# Side-chain swaps in a minibinder against FliS

The target is the flagellar protein FliS from Nostoc.

Target sequence: MNDFTQTFLLRQEAQANLDNLVSNLQTIQTLLQEGQSPTIENIIKESIYLIEKIMPNLAFDNALKLTYLVRFLVNCLLDLETISSDTDKINQTIQEITIWHDTVITIFQSN

Starting binder sequence: MSSLRERIRRVIRKGFSAFRAILDGEEEARGSSPSSSLERRERLRRYADERQKELLEALKEGWEKKQRQ

A model of the two together, with the target as the first chain:
Amino acid sequence: MNDFTQTFLLRQEAQANLDNLVSNLQTIQTLLQEGQSPTIENIIKESIYLIEKIMPNLAFDNALKLTYLVRFLVNCLLDLETISSDTDKINQTIQEITIWHDTVITIFQSN
Amino acid sequence: MSSLRERIRRVIRKGFSAFRAILDGEEEARGSSPSSSLERRERLRRYADERQKELLEALKEGWEKKQRQ
């Protein structure tokens, strides 16, 4: 396989993983408002797999940011029952996800 | 260049395997018990903190070697 074809496939895979991560963050927000906790669990797990695939392609500063995103997602999972039962915590979590959503988009645009 | 990128991938894979183990453990506990113990979640939180610290240090070392190359 020549270098052009391999580079093109890697870019297509990275773009797809990034698009899916952005979509997953938006989906978590929607599901938190709707109270569908078991589905959120699966979306968090998928999001962490996507970050693992994306991270090696980033500059160190951006990779560092995504490490903190993974930690945030793990905390959301551990605290999911508590968050889901408290409207203020739901709203706070949605705000944090919005910030992360914008951060991920900025990382993608700065490459 | 490509072998250095593979080293960085290995560091990431190792660190993320710890986070995945936390997620798998929480999914299994939720399926068998509707309420999780506070003690278990706090233990997993501390475990996650330690694994994140290790991942960050390994990433820093990997990127520092990249700058020297």

All structures and binding outcomes described here are computed predictions, not measurements.

## Variant 1: D24N and E26P

In the binder's first helix, D24 forms a salt bridge with target K45, and E26 lies against target L77 and L78. With both swapped, predicted affinity decreases sharply, so the starting sequence remains the working design. No reliable binding arrangement emerges. Proline lacks a backbone amide hydrogen and probably disrupts the helix, although the lost charge at position 24 could also contribute.

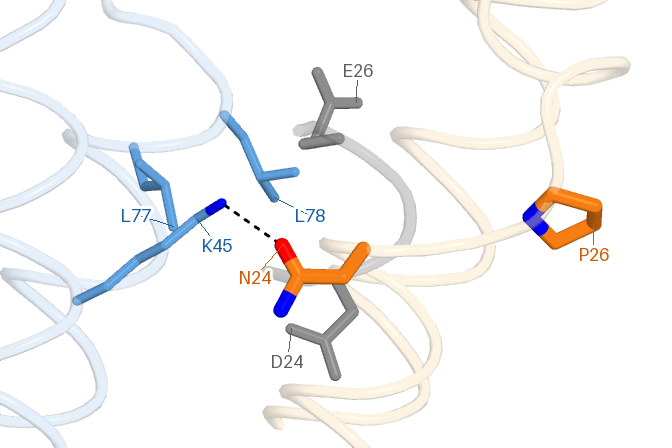
D24N and E26P near target K45, L77 and L78, with old side chains in gray, new ones in orange and target residues in blue. Only one of the repeated predictions is pictured each time, with dashes for its possible hydrogen bonds; the discussion ignores those that don't recur across predictions.

## Variant 2: F19K and L56H

Binder F19, in the first helix, contacts target V70 and V74, while L56, in the second, contacts target L64 and T67. The modelled interaction gets much weaker, and the swaps are dropped. The binder finds no well-defined position. Both swaps put polar groups against largely nonpolar surface, and burying the lysine's charge is likely to be especially costly.

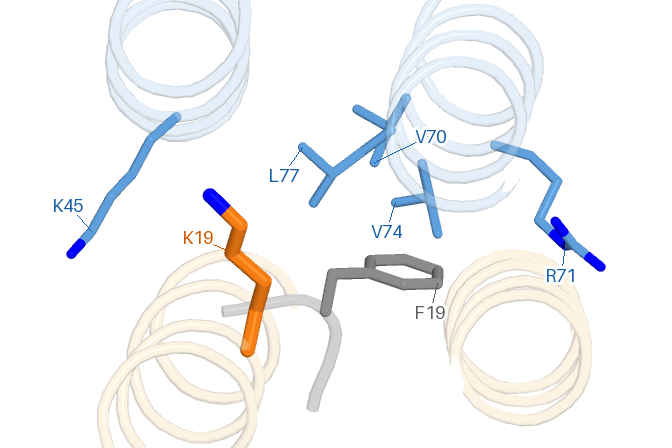
F19K laid onto the earlier design's pose, with target K45, V70, R71, V74 and L77.

## Variant 3: R45K and L56V

In the second helix, binder R45 pairs with target D79 and makes a backbone hydrogen bond to target R71, while L56 meets target L64 and T67. Predicted affinity increases, and this variant becomes the working design.

The lysine preserves the arginine's contacts, and the valine retains only L64. Elsewhere, binder I22 reaches target L78, and binder Q52 gains hydrogen bonds to the side chain and backbone of target T67. The smaller valine may let the helix settle closer, but neither swap is tested alone.

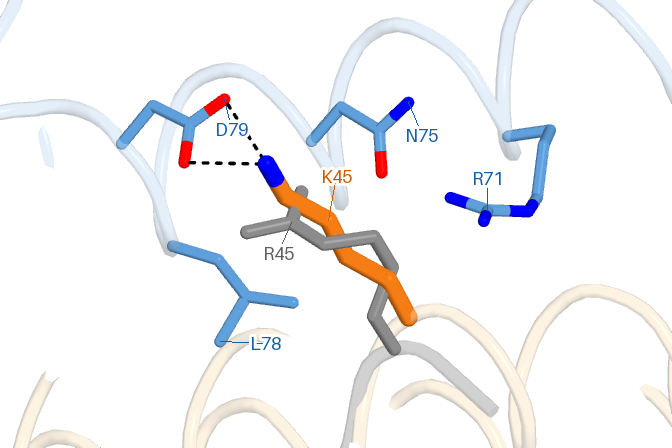
R45K beside target R71, N75, L78 and D79.

## Variant 4: E27H, R41F and L59P

Binder E27, in the first helix, pairs with target K45. In the second, R41 rests on target L78 and hydrogen-bonds to its backbone, and L59 touches target F60. The swaps bring a large decrease in predicted affinity and are discarded. With no dependable complex to inspect, plausible causes include a helix broken by proline and the loss of arginine's hydrogen bonding.

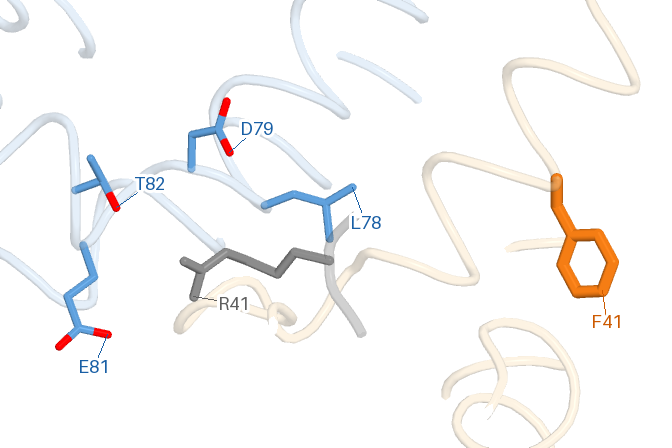
R41F laid onto the earlier design's pose, with target L78, D79, E81 and T82.

## Variant 5: S37R and Q52H

Both positions lie in the binder's second helix. S37 has no consistent partner, whereas Q52 hydrogen-bonds to target T67 and lies against it and R71. Predicted affinity is essentially unchanged, and the working design stays as it is.

The histidine keeps the hydrogen bonds and adds target Y68, and R37 forms a salt bridge with target E81. Binder L23 loses target V74. The gains may be too small to matter, or may be offset by that loss.

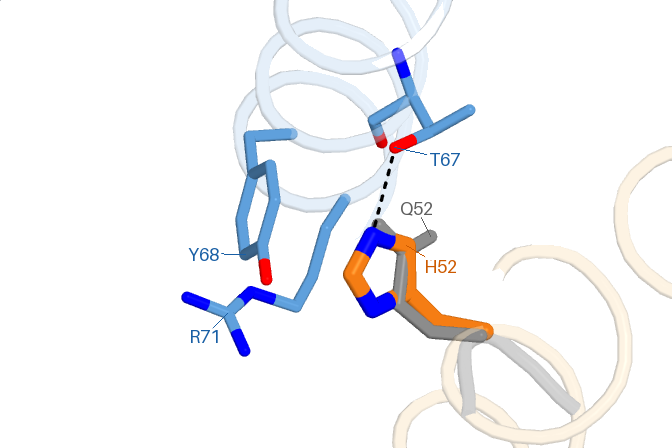
Q52H with target T67, Y68 and R71.

## Variant 6: R41L and K45D

These second-helix swaps replace binder R41, which contacts target L78, and binder K45, which pairs with target D79 and makes a backbone hydrogen bond to target R71. The modelled interaction becomes far weaker, and neither is kept. The binder's placement is uncertain. Aspartate would face the like charge of D79, and leucine cannot supply arginine's hydrogen bond, so both may suit this acidic patch poorly.

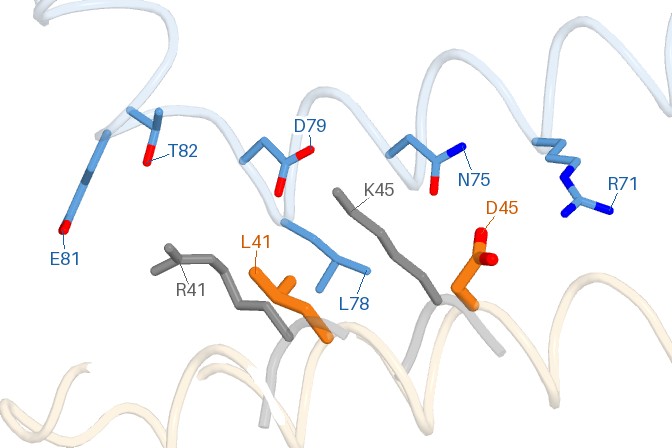
K45D and R41L with target R71, N75, L78, D79, E81 and T82.

## Variant 7: I12M, R13Y and Q52L

In the first helix, binder I12 contacts target E52, M55 and P56, and R13 only grazes target E52. Binder Q52 hydrogen-bonds to target T67. Predicted affinity decreases steeply, and the variant is set aside.

L52 lies against target T67, Y68 and R71 but cannot make the side-chain hydrogen bonds that glutamine and histidine offer. M12 loses target E52, Y13 remains peripheral, and binder E26 leaves target L77. The missing hydrogen bonds are a likely cause, though the methionine may share the blame.

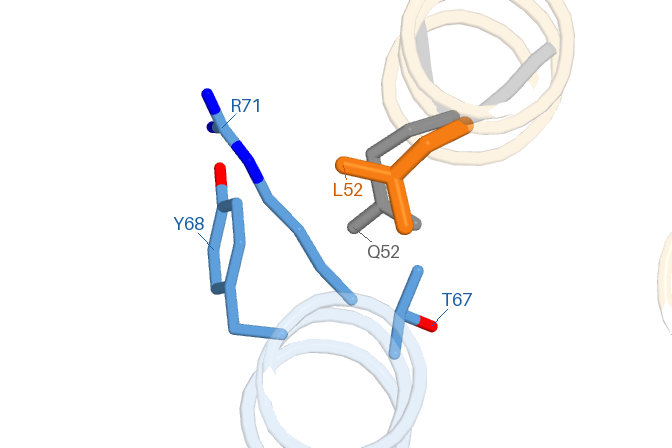
Q52L with target T67, Y68 and R71.

## Variant 8: E6R, A48L and W63Y

Binder E6, in the first helix, has no regular target contact. In the second, A48 touches target R71, and W63 rests on target A59 and F60. The modelled interaction gets stronger, and all three swaps enter the working design.

L48 extends to target V74, and Y63 keeps the tryptophan's partners while hydrogen-bonding to the backbone of target L58. R6 stays unengaged. Better filling at 48 and the new bond at 63 may outweigh the losses: binder F19 leaves target V74, D24 loses its salt bridge, and Q52 loses its bond to the target backbone.

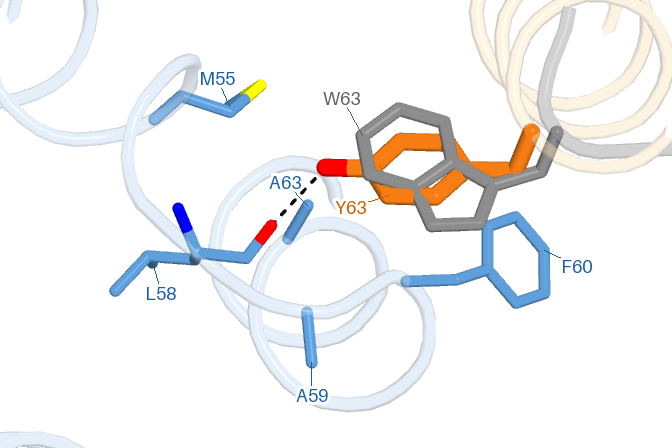
W63Y with target M55, L58, A59, F60 and A63.

## Variant 9: K45E and L55P

Along the second helix, binder K45 pairs with target D79 and L55 touches target T67. A large decrease in predicted affinity follows, leaving the working design unchanged. No convincing complex forms. An acid again faces D79, this time together with a proline inside the helix, and either could be responsible.

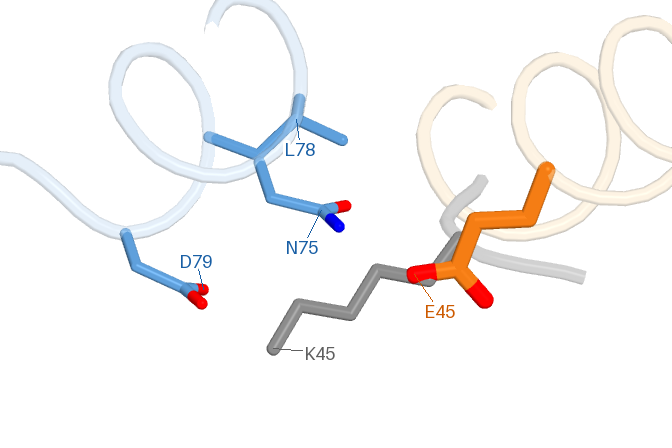
K45E near target N75, L78 and D79.

## Variant 10: F16W, F19M and R30Q

Binder F16 sits among target I48, I51, E52, M55 and V70, and F19 also touches V70. R30, in the binder's loop, pairs with target E41. The modelled interaction gets much weaker, and the swaps are not retained.

W16 loses I48, M19 moves from V70 to target V74, and Q30 has no stable partner. Binder I22, L23 and E26 each lose a contact, despite gains at I8, R20 and Y63. The bulkier tryptophan may unseat the first helix, although its effect is not isolated.

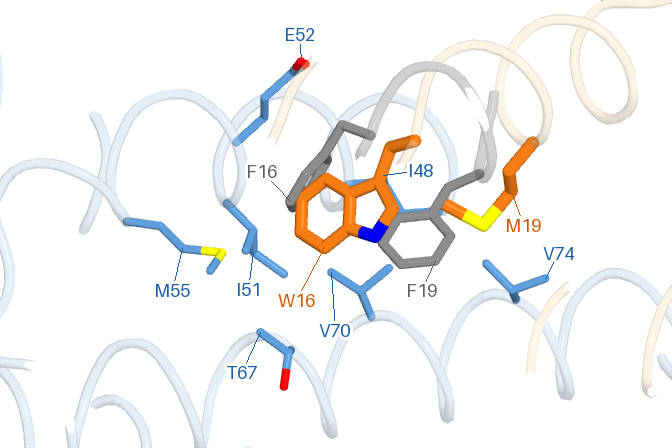
F16W and F19M with target I48, I51, E52, M55, T67, V70 and V74.

## Variant 11: F16Y, L48N and D49V

Binder F16 occupies the largely hydrophobic site around target I48, I51 and M55. Across the binder, L48 contacts target R71 and V74, and D49 pairs with R71. Predicted affinity decreases greatly, so the variant is dropped.

The binder shifts, leaving Y16 only brushing target K45 and V49 scarcely reaching R71. N48 hydrogen-bonds to target N75 and the R71 backbone, but binder I12, F19 and R20 lose contacts. One possibility is that the site cannot accommodate tyrosine's hydroxyl.

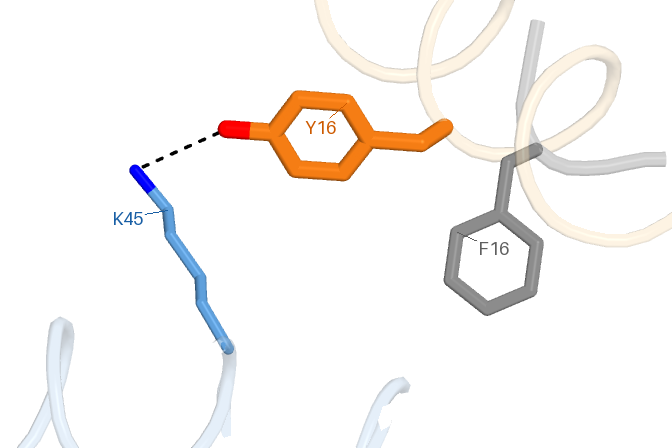
F16Y, with the old binder laid onto the new pose and target K45 shown.

## Variant 12: F16A and R30N

These swaps replace binder F16, which contacts target I48, I51, E52, M55 and V70, and loop residue R30, which pairs with target E41. The modelled interaction is far weaker, and both are rejected. No binding position is predicted with confidence. Alanine would leave the phenylalanine's site mostly empty, probably a greater cost than losing a loop salt bridge.

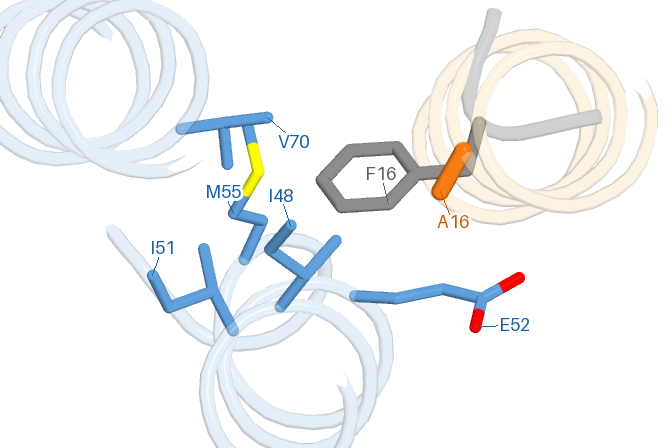
F16A with target I48, I51, E52, M55 and V70.

## Variant 13: E27F and R30K

Binder E27 and R30, where the first helix gives way to the loop, form salt bridges with target K45 and E41, respectively. Predicted affinity holds about level, and the swaps are not carried forward. Neither new residue has a lasting contact. These bridges therefore seem dispensable, which points away from position 30 as the cause in variants 10 and 12.

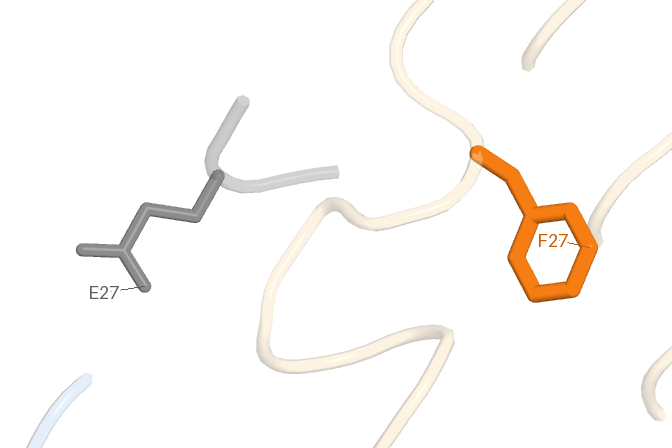
E27F, with the old binder laid onto the new pose and no target residue close enough to draw.

## Variant 14: E26F and Q52H

Binder E26 lies against target L77 and L78. Binder Q52 hydrogen-bonds to target T67 and contacts T67, Y68 and R71. Predicted affinity increases, making this variant the working design.

F26 meets the same leucines with a nonpolar ring, and H52 keeps the glutamine's contacts while restoring the bond to the T67 backbone. Binder L23 loses target K45 and I48, and D49 loses its salt bridge. Since variant 5 also carried Q52H without benefit, the better hydrophobic match at 26 may matter more, but the backgrounds differ.

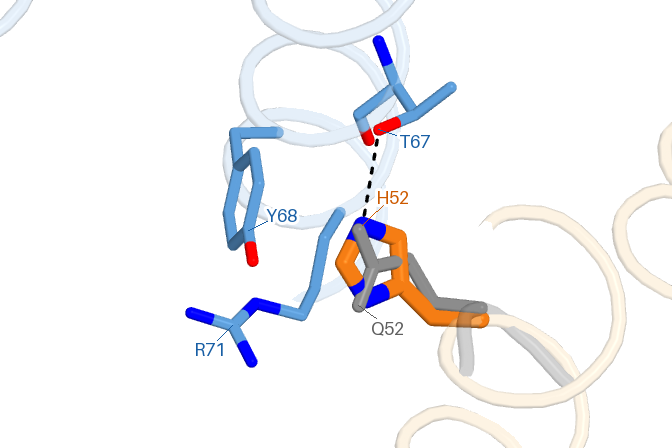
Q52H with target T67, Y68 and R71.

## Variant 15: G15F and S37R

Neither binder G15, in the first helix, nor S37, in the second, contacts the target consistently. With the swaps, the modelled interaction gets much weaker, and they are discarded.

F15 takes over target V70, while binder F19 moves to target I48 and V74. Binder I12 loses target E52, L23 trades target V74 for K45, and R37 hardly reaches target E81. Because S37R was tolerated in variant 5, crowding by the new ring is the likelier cause.

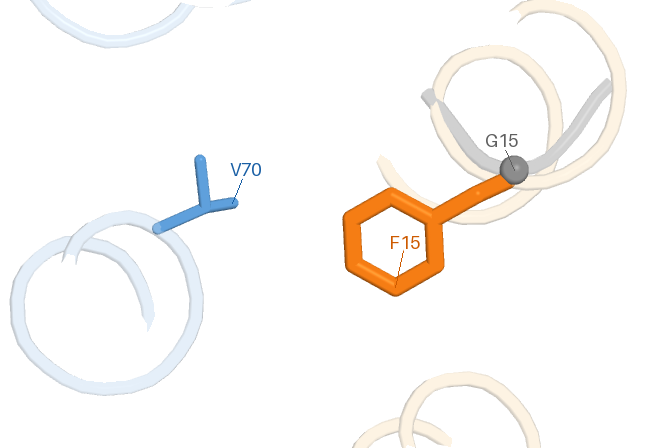
G15F against target V70.

## Variant 16: R20W, R41W and L48Y

Binder R20, in the first helix, pairs with target E52. R41 now pairs with target D79 and hydrogen-bonds to T82, while L48 contacts target R71 and V74. Predicted affinity decreases by a wide margin, and the working design stands.

W20 contacts target K45, I48 and Y49 and hydrogen-bonds to E52, and Y48 keeps the leucine's partners. W41, however, only skims target L78, and binder F16, I22 and L23 each lose a hydrophobic contact. The added bulk and missing polar contacts at 41 may both contribute.

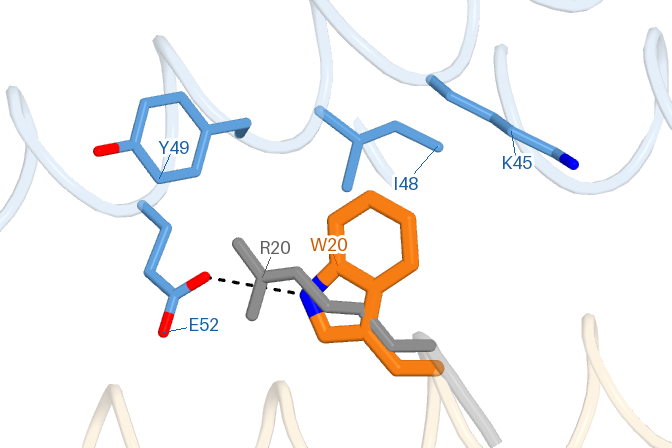
R20W with target K45, I48, Y49 and E52.

## Variant 17: R20N and F26W

In the first helix, binder R20 forms a salt bridge with target E52, and F26 covers target L77 and L78. The modelled interaction is about as strong as before, and neither swap is adopted. W26 covers the same leucines, N20 only grazes target I48, and binder L23 regains target K45. Position 26 apparently accepts either ring, and the R20 bridge seems unnecessary.

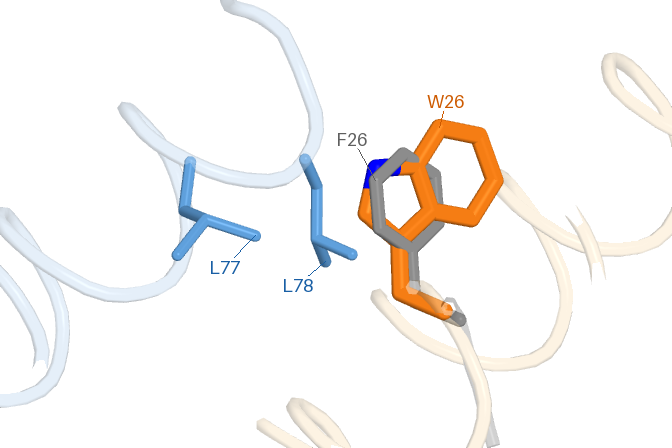
F26W against target L77 and L78.

## Variant 18: R9I, K45S and K60V

Binder R9, in the first helix, touches target P56. In the second, K45 pairs with target D79 and K60 rests on target F60. Predicted affinity shows no clear change, so the working design is retained.

I9 and V60 keep those contacts, which probably depend on the side chains' carbon atoms. S45 has no partner. Binder R41 gains a hydrogen bond to target N75, L23 gains target L78, and F26 loses target L77. Position 45 thus appears to tolerate a neutral residue.

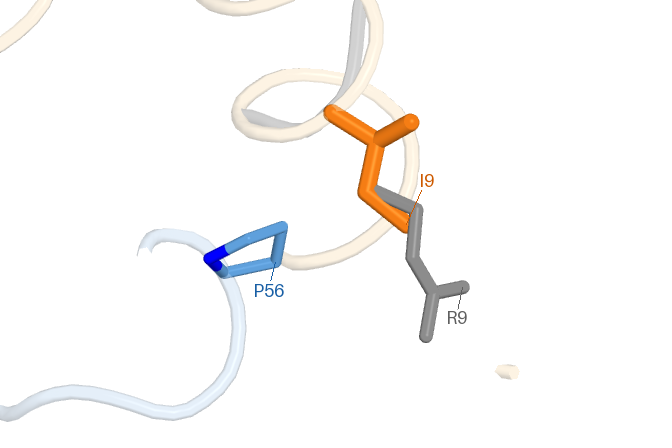
R9I beside target P56.

## Variant 19: F19Y, R41W and L48W

Binder F19 contacts target V70, R41 engages target D79 and T82, and L48 lies against target R71 and V74. The modelled interaction becomes far weaker, and the swaps are dropped.

W48 spreads onto V70, while Y19 and W41 make only marginal contact with target I48 and L78, respectively. Binder I22 and L23 lose target L78 and V74, as in variant 16. Both variants combine R41W with a large ring at 48, so either could underlie the loss, possibly compounded here by the tyrosine.

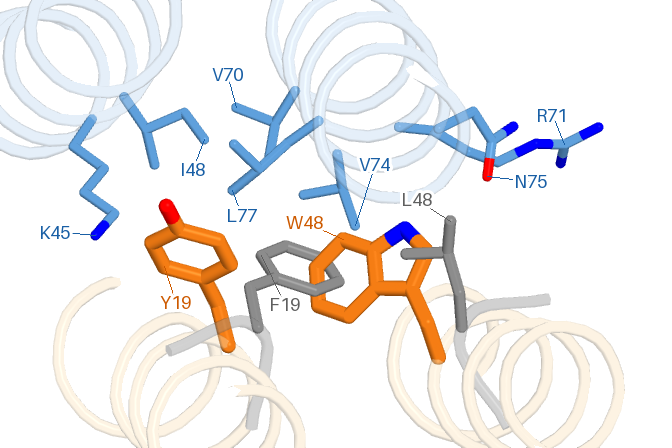
L48W and F19Y with target K45, I48, V70, R71, V74, N75 and L77.

## The final design

The best design overall is variant 14, which carries E6R, E26F, R45K, A48L, Q52H, L56V and W63Y. Its predicted affinity is far higher than that of the start, and its interface is modelled with confidence.

Final binder sequence: MSSLRRRIRRVIRKGFSAFRAILDGFEEARGSSPSSSLERRERLKRYLDERHKELVEALKEGYEKKQRQ

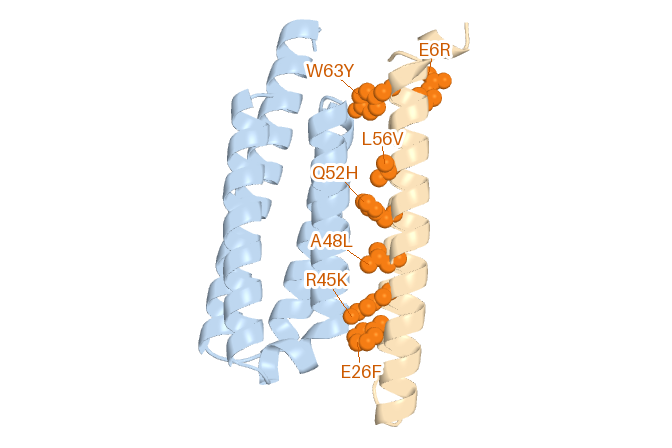
The final complex, with the target in pale blue, the binder in pale orange and side chains that differ from the start as orange spheres.

## What the predictions favor against FliS

On the binder's first helix, the predictions favor F16 in the site formed by target I48, I51, M55 and V70, flanked by I12 and F19, with a small residue at 15. Binder I22, L23 and an aromatic residue at 26 cover target V74, L77 and L78.

On the second helix, they favor arginine at 41 near target D79 and T82, and leucine at 48 against target R71 and V74. Position 52 suits histidine or glutamine, which can hydrogen-bond to target T67. Binder V56 meets target L64, and Y63 combines packing on target A59 and F60 with a bond to the L58 backbone. Salt bridges from binder positions 20, 27, 30 and 45 appear optional.

The predictions disfavor helical prolines, acids at binder position 45, large rings at 15 or 48, leucine at 52, and replacement of F16, F19 or R41. Because every variant combines swaps, each of these preferences remains an inference.